The target is a DUF177 domain-containing protein from a candidate division WOR-3 bacterium.

Target sequence: MKNPLNIPLASLKQGENKLNFELQPHDLDLQLREVAENPSFEFIVGPVAVALAITRSGLRLMVSGSVSYRAKLECSMCACEYEWDFCEPLTAEFLSCDEEVEEPGRRRECDDQGGLHGNWLDLMPMVHDAIHLAVPIAPRCRPDCRGLCPDCGADLNQGQCGCALVAASKTVPGLP

Starting minibinder sequence: SKSRAEQERDPRVLRELARAMKEEMGEDFDPEFERILDDGIEHSANIPLAEMIRRMLQKKELYGRKLRYERPRR

Backbone model:
């Protein structure tokens, strides 16, 4: 399995390079296993679409674009599973090395940029981080979710629970 | 300097993390955590406090890496 977001610098012309990828979540998990802390894309349903514009100007690489995906989330209020579409911006800048003037034994500045390794630009970590950063800490299926009844646990979005009917009665059930 | 386990059980840790993230992210900060800072994180019906803290710590790390991508060191 190859990392499609690991792009050889030689394939990038001076000026703008437009690249599009359609990735499966399972393939993303396999690619990140050795590079990043146990990332997971199990919450993603369907493909991940990555659209990039990489502008190469001398040694400078400017990346812009977006990542689009559909996520299965659990509502923090009512516990329902729901799906949500995300489209998140990607923005990055890298400085490539000039191999003809590289000094042996010296740590290369370009290797410190979080994705640039020798003659390869690996954008998988940036895409991974954009995907996970967009997910809310406490997702809600809708802004006005009513949550669960504190007495019986019923999903109040499905209708009223029996607790509301008892509260509306002037007689307490079971009293003689 | 609390251990990881102690941090995940202390609601003050979540509040401190949320305040730090709000200050760092500015307009990018999730408005939902304004409510958490004011009240109610213990009232989120279906996410334990430890998980909320873990998610906040992850978001803080991811945001730091995002800034590095956008503003390289040299």
């Amino acid at each position: 399995m190859k990392n499609p977001l690991n792009i050889p610098l030689a394939s990038l012309k001076q000026g703008e390079n437009k690249l599009n990828f359609e990735l499966q979540p399972h393939d993303l998990d396999l690619q990140l296993r050795e590079v990043a802390e146990n990332p997971s894309f199990e919450f993603i349903v369907g493909p991940v679409a990555v659209a990039l514009a990489i502008t190469r100007s001398g040694l400078r690489l400017m990346v812009s674009g977006s990542v689009s995906y559909r996520a299965k989330l659990e509502c923090s209020m009512c516990a329902c599973e729901y799906e949500w579409d995300f489209c998140e911006p990607l923005t990055a800048e890298f400085l490539s090395c000039d191999e003809e003037v590289e000094e042996p034994g010296r740590r290369r500045e370009c290797d410190d940029q979080g994705g640039l390794h020798g003659n390869w630009l690996d954008l998988m970590p940036m895409v991974h981080d954009a995907i996970h950063l967009a997910v809310p800490i406490a997702p809600r299926c809708r802004p006005d979710c009513r949550g669960l009844c504190p007495d019986c646990g019923a999903d109040l979005n499905q209708g009223q629970c029996g607790c509301a009917l008892v509260a509306a009665s002037k007689t307490v059930p079971g009293l003689p | 300097s609390k251990s990881r386990a102690e941090q995940e059980r202390d609601p003050r840790v979540l509040r401190e993390l949320a305040r730090a993230m709000k200050e760092e992210m500015g307009e990018d900060f999730d408005p939902e955590f304004e409510r958490i800072l004011d009240d109610g994180i213990e009232h989120s019906a279906n996410i334990p406090l430890a998980e909320m803290i873990r998610r906040m710590l992850q978001k803080k790390e991811l945001y730091g890496r995002k800034l590095r991508y956008e503003r390289p060191r040299r």

All structures and binding effects here are computed predictions that would need testing in the laboratory.

## Step 1: Position 33

What happens on changing the binder's Phe33, which rests against target Ile137 from helix 3, to Trp?

Result: Predicted binding is essentially unchanged, so the starting design remains the reference, the best design so far and the basis for the next step. Trp33 also meets Ile137, and its larger ring apparently adds little.

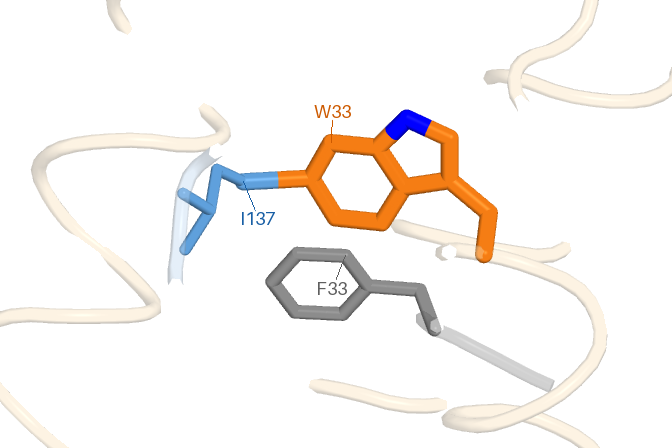
Phe33 (gray) to Trp (orange), with target Ile137 (blue). Throughout, dashed lines are the polar contacts of just the one model drawn; a bond that most other predictions lack is treated as absent in the text.

## Step 2: Positions 32, 35, 62 and 70

In binder helix 3, Glu32 grazes target Pro136 and Ala138, and Arg35 lies near the like-charged target Arg140. In helix 4, Leu62 contacts target Asp129, His132 and Leu133, and Glu70 meets target Thr91. What follows from changing Glu32 to Thr, Arg35 to His, Leu62 to Phe and Glu70 to Arg?

Result: The set is predicted to diminish binding greatly and is dropped. Thr32 settles against Pro136 and Phe62 also reaches target Pro39 and His128, while His35 and Arg70 hardly engage. Loosening the Thr91 contact may matter, but no change is isolated.

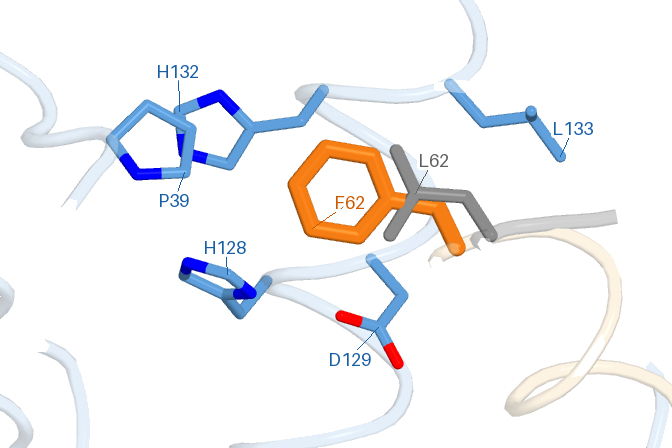
Leu62 to Phe, with target Pro39, His128, Asp129, His132 and Leu133.

## Step 3: Positions 58 and 69

In binder helix 4, Gln58 has no stable contact, while Tyr69 lies against target Ala92 and Met126 and hydrogen-bonds to Asp129 and the Glu93 backbone. What if Gln58 changes to Arg and Tyr69 to Arg?

Result: The pair is predicted to boost binding and enters the reference. Arg69 keeps those partners, now forming a salt bridge with Asp129, and Arg58 only brushes target Asn38 and His128. Charge pairing is a plausible cause, though either change could contribute.

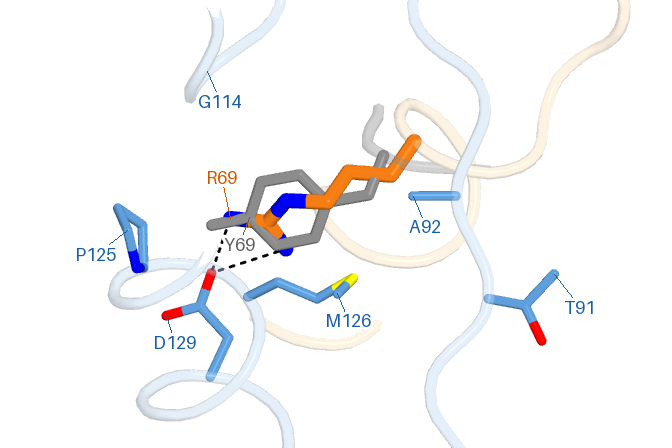
Tyr69 to Arg, with target Ala92, Met126 and Asp129.

## Step 4: Position 40

Gly40, in binder helix 3, makes no lasting contact with the target. What does Gly40 to Ala do?

Result: It is predicted to boost binding and is carried forward. The binder shifts, Ala40 meets target Ile137 as Phe33 leaves it, and binder His43 gains a hydrogen bond to target Arg140. The methyl group probably fills a small space, and alanine may also steady the helix.

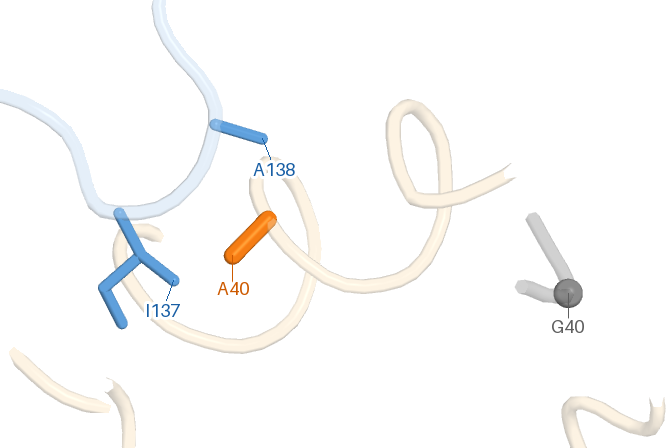
Gly40 to Ala, with target Ile137 and Ala138 and the old binder overlaid on the new pose.

## Step 5: Position 43

His43, in binder helix 3, touches target Met77 and hydrogen-bonds to Ser76 and Arg140. How does His43 to Asp fare?

Result: Predicted binding holds level, and the reference stays. Asp43 forms a salt bridge with Arg140 while binder Asp39 loses its own, so one charge pair seems simply to replace another.

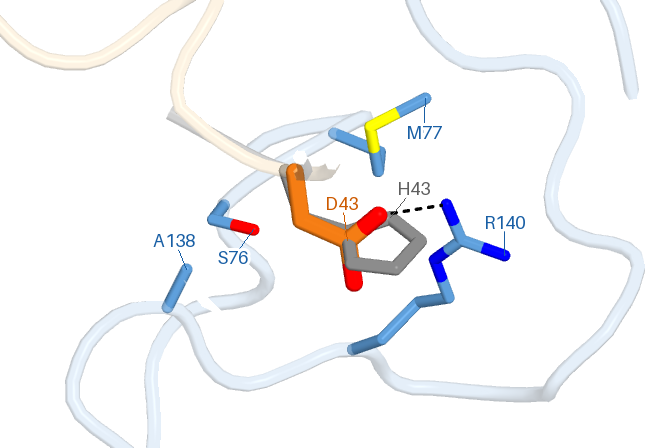
His43 to Asp, with target Ser76, Met77 and Arg140.

## Step 6: Position 51

What comes of changing Glu51, a residue of binder helix 4 without a consistent target partner, to Thr?

Result: This is predicted to diminish binding and is not kept. Thr51 has no partner either, and the contacts do not explain the loss. One possibility is that threonine's branched side chain suits a helix less well.

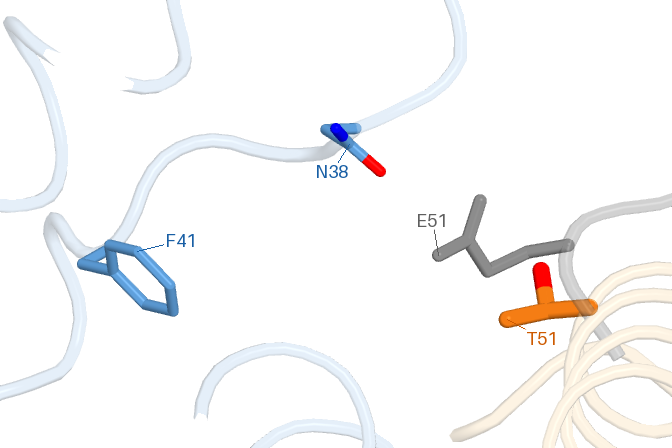
Glu51 to Thr, with target Asn38 and Phe41.

## Step 7: Positions 51 and 69

Binder Glu51 stands free of the target, whereas Arg69 pairs with target Asp129 and contacts Ala92, Glu93 and Met126. What about Glu51 to Arg with Arg69 to Met?

Result: Together they are predicted to diminish binding sharply, and neither is retained. Arg51 gains a salt bridge to target Glu74, but Met69 cannot form one with Asp129. The binder also moves, parting Ala40 from target Ile137 and His43 from target Arg140. These losses likely outweigh the new pair.

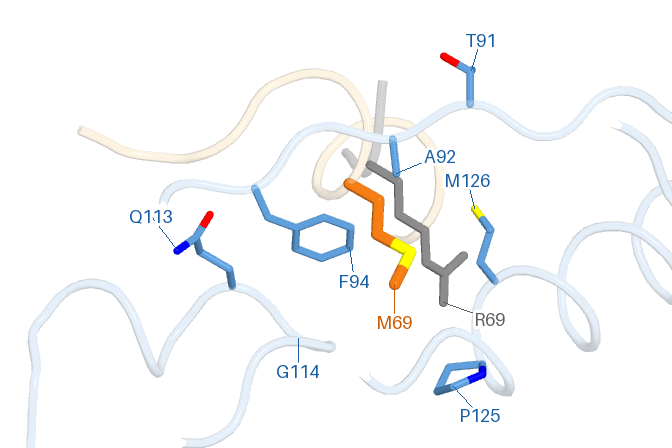
Arg69 to Met, with target Ala92, Phe94 and Met126.

## Step 8: Positions 40, 62, 69 and 73

Binder Ala40 touches target Ile137, Leu62 and Arg69 both meet the target helix carrying Asp129, and Arg73 in the binder's tail skims target Glu109 and Asp112. What is the effect of Ala40 to Leu, Leu62 to Met, Arg69 to Met and Arg73 to Gln?

Result: The reference stands, as the set is predicted to diminish binding greatly. Met62 adds target Pro39 and Gln73 reaches target Leu95, but Leu40 loses Ile137 and Met69 lacks the salt bridge. Either loss could be responsible.

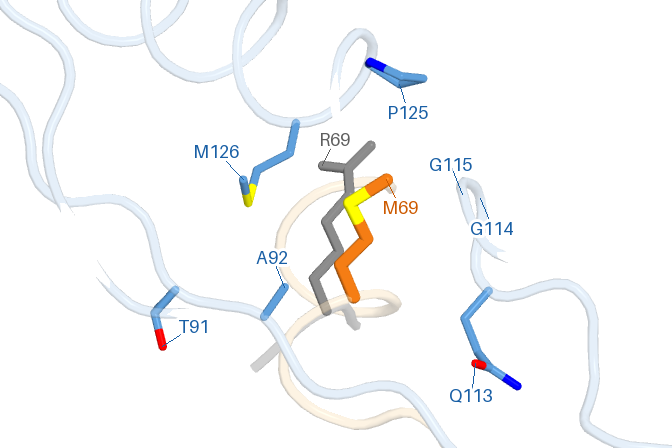
Arg69 to Met, with target Ala92, Gly114 and Met126.

## Step 9: Position 69

What if the only change is binder Arg69 to Leu, replacing a salt-bridge partner of target Asp129?

Result: Leucine is predicted to diminish binding, so arginine stays. Leu69 keeps the contacts with target Ala92, Glu93 and Met126 and adds Phe94 and Gly114, but gives up the salt bridge. This suggests that charge is worth more here than extra nonpolar contact.

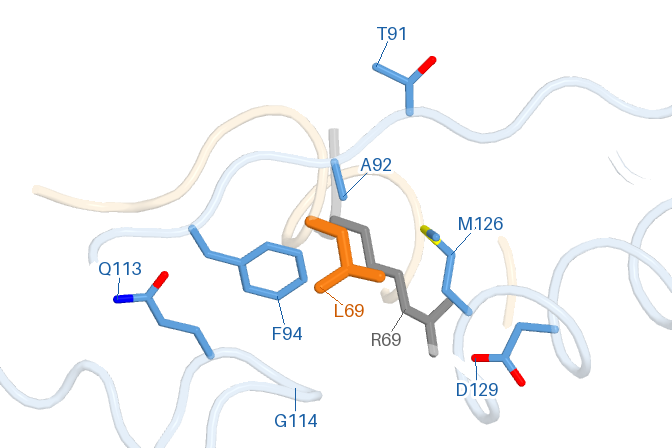
Arg69 to Leu, with target Ala92, Phe94, Met126 and Asp129.

## Step 10: Positions 40 and 46

Binder Ala40 sits against target Ile137, and Asn46, in the following loop, hydrogen-bonds to the backbone of target Met77. How do Ala40 to Arg and Asn46 to Tyr fare?

Result: They are predicted to diminish binding markedly and are discarded. In a shifted pose, Tyr46 lies against target Ser76, Ala79 and Leu148 without the old hydrogen bond. Arg40 bonds to target Ser76 and Ala138 but approaches Arg140, which loses binder His43. Charge repulsion and bulk may both contribute.

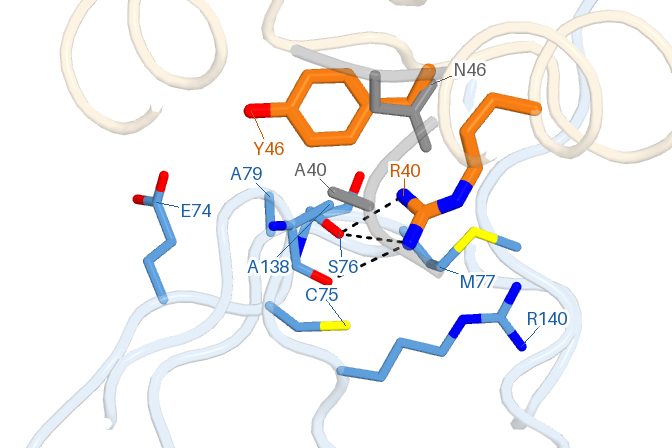
Asn46 to Tyr and Ala40 to Arg, with target Ser76, Met77, Ala79, Ala138 and Arg140.

## Step 11: Positions 47, 51, 55 and 70

Binder loop residue Ile47 contacts target Ser76 and Ala138. In helix 4, Glu51 is unengaged, Arg55 leans on target Ile137 and bonds to its backbone, and Glu70 meets target Thr91. What follows from Ile47 to Val, Glu51 to Gln, Arg55 to Tyr and Glu70 to Gly?

Result: The combination is predicted to diminish binding greatly and is set aside. The binder cannot be placed reliably, so no contacts explain the outcome.

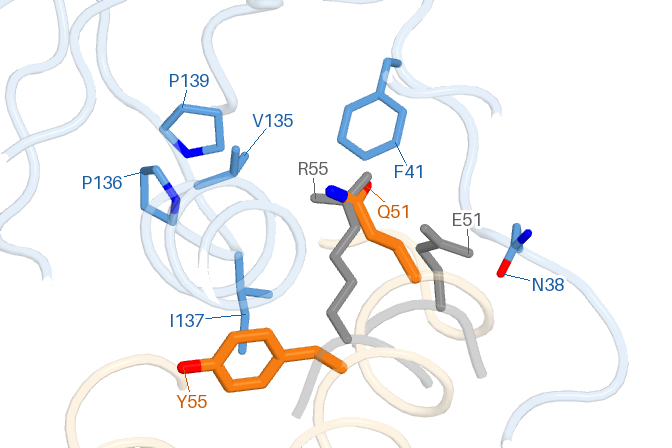
Arg55 to Tyr and Glu51 to Gln, with target Asn38, Phe41 and Ile137.

## Step 12: Positions 39, 58, 66 and 70

Asp39 in binder helix 3 pairs with target Arg140. In helix 4, Arg58 grazes the target, while Lys66 and Glu70 touch target Leu133 and Thr91, respectively. What about Asp39 to Asn, Arg58 to Ala, Lys66 to Arg and Glu70 to Pro?

Result: These are predicted to diminish binding steeply, leaving the reference in place. The binder's position is uncertain, though removing a paired charge and putting proline in a helix are both plausible costs.

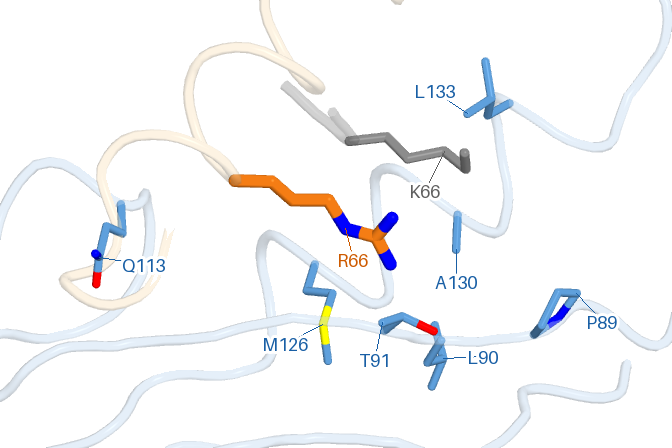
Lys66 to Arg, overlaid on the earlier pose, with target Thr91, Met126 and Leu133.

## Step 13: Positions 1, 63, 70 and 73

Binder Ser1 has no stable contact, Tyr63 in helix 4 touches target Leu133, Glu70 meets target Thr91, and Arg73 skims target Glu109 and Asp112. What happens with Ser1 to Asn, Tyr63 to Trp, Glu70 to Tyr and Arg73 to His?

Result: The group is predicted to diminish binding greatly and is dropped. Trp63 retains Leu133, His73 bonds to Glu109, and Tyr70 covers target Ala92 and Met126. The pose shifts and binder Arg69 loses target Ala92 and Glu93, perhaps because Tyr70 competes for that surface.

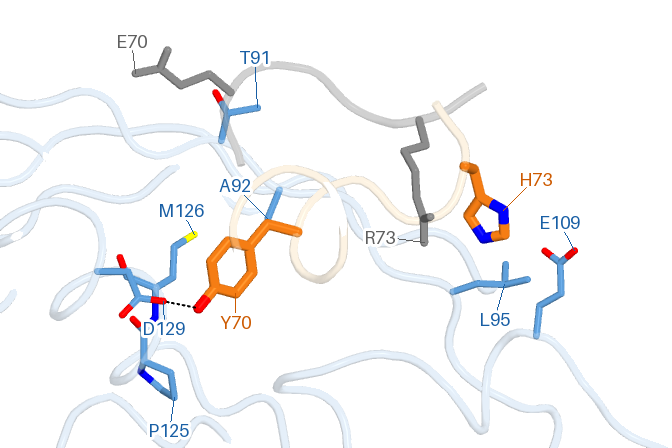
Glu70 to Tyr and Arg73 to His, with target Ala92, Glu109 and Met126 and the old binder overlaid on the new pose.

## Step 14: Positions 1 and 43

Binder Ser1 is unengaged, while His43 contacts target Ser76, Met77 and Arg140. What do Ser1 to Thr and His43 to Met do?

Result: Predicted binding is about the same, and the reference is kept. Thr1 stays free, and Met43 rests against Arg140, which loses its salt bridge to binder Asp39. Histidine's hydrogen bonds therefore appear dispensable.

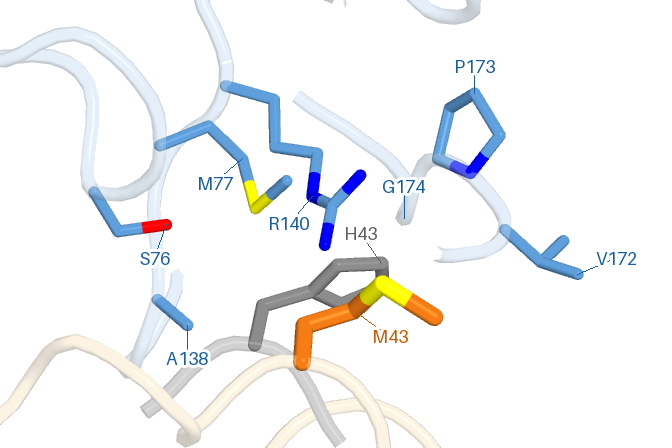
His43 to Met, with target Ser76, Met77 and Arg140.

## Step 15: Positions 7, 44, 59 and 66

Binder Gln7 in helix 1 and Ser44 in the loop lack stable contacts. In helix 4, Lys59 touches target Leu133 and Ile137 and bonds to the backbones of Leu133 and Val135, and Lys66 also meets Leu133. What comes of Gln7 to Arg, Ser44 to Ala, Lys59 to His and Lys66 to Arg?

Result: This set is predicted to boost binding and becomes the reference. Arg66 adds a salt bridge to target Glu88, His59 keeps the packing without the hydrogen bonds, and Arg7 and Ala44 touch only lightly. Binder Ala45, Asn46 and Met56 gain contacts with target Met77, Ser76 and Ile137, respectively. The new charge pair and closer loop may help, but no single change can be credited.

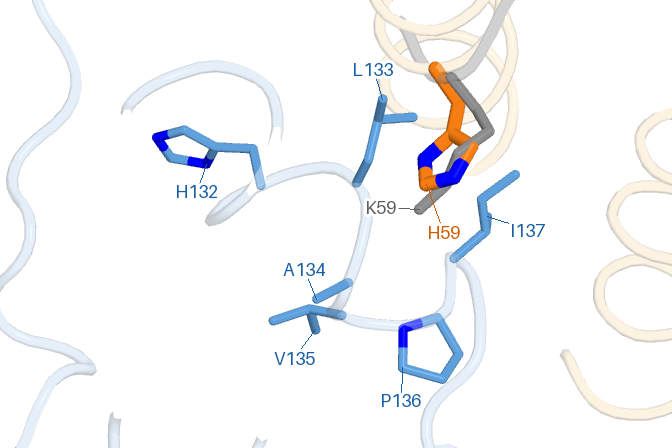
Lys59 to His, with target Leu133, Val135 and Ile137.

## What does this target want from a binder?

The best design combines steps 3, 4 and 15, which together are predicted to boost binding greatly over the start.

Final sequence: SKSRAERERDPRVLRELARAMKEEMGEDFDPEFERILDDAIEHAANIPLAEMIRRMLRHKELYGRRLRRERPRR

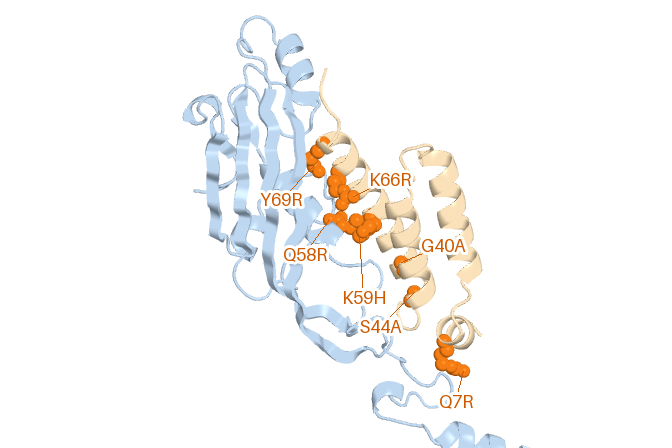
The final complex, with the target pale blue, the binder pale orange and side chains that differ from the start as orange spheres.

The predictions favor covering target Ile137 and Leu133 with nonpolar surface, supplied by binder Ala40, Met52, Met56 and Leu62 with help from Arg55 and His59. Position 40 appears to suit a small side chain. Complementary charges flank this patch: binder Arg65 and Arg69 pair with target Asp129, Arg66 with target Glu88, and Asp39 with target Arg140. Backbone hydrogen bonds secure both ends, from binder Asn46 to target Ser76 and from binder Arg69 to target Glu93. Binder positions 33 and 43 tolerate the substitutions tried.

The predictions argue against leucine in place of binder Arg69, and against threonine at 51 despite its lack of contacts. Methionine at 69, bulky residues at 40 and replacements for Glu70 also look unfavorable, though that evidence comes only from combined changes.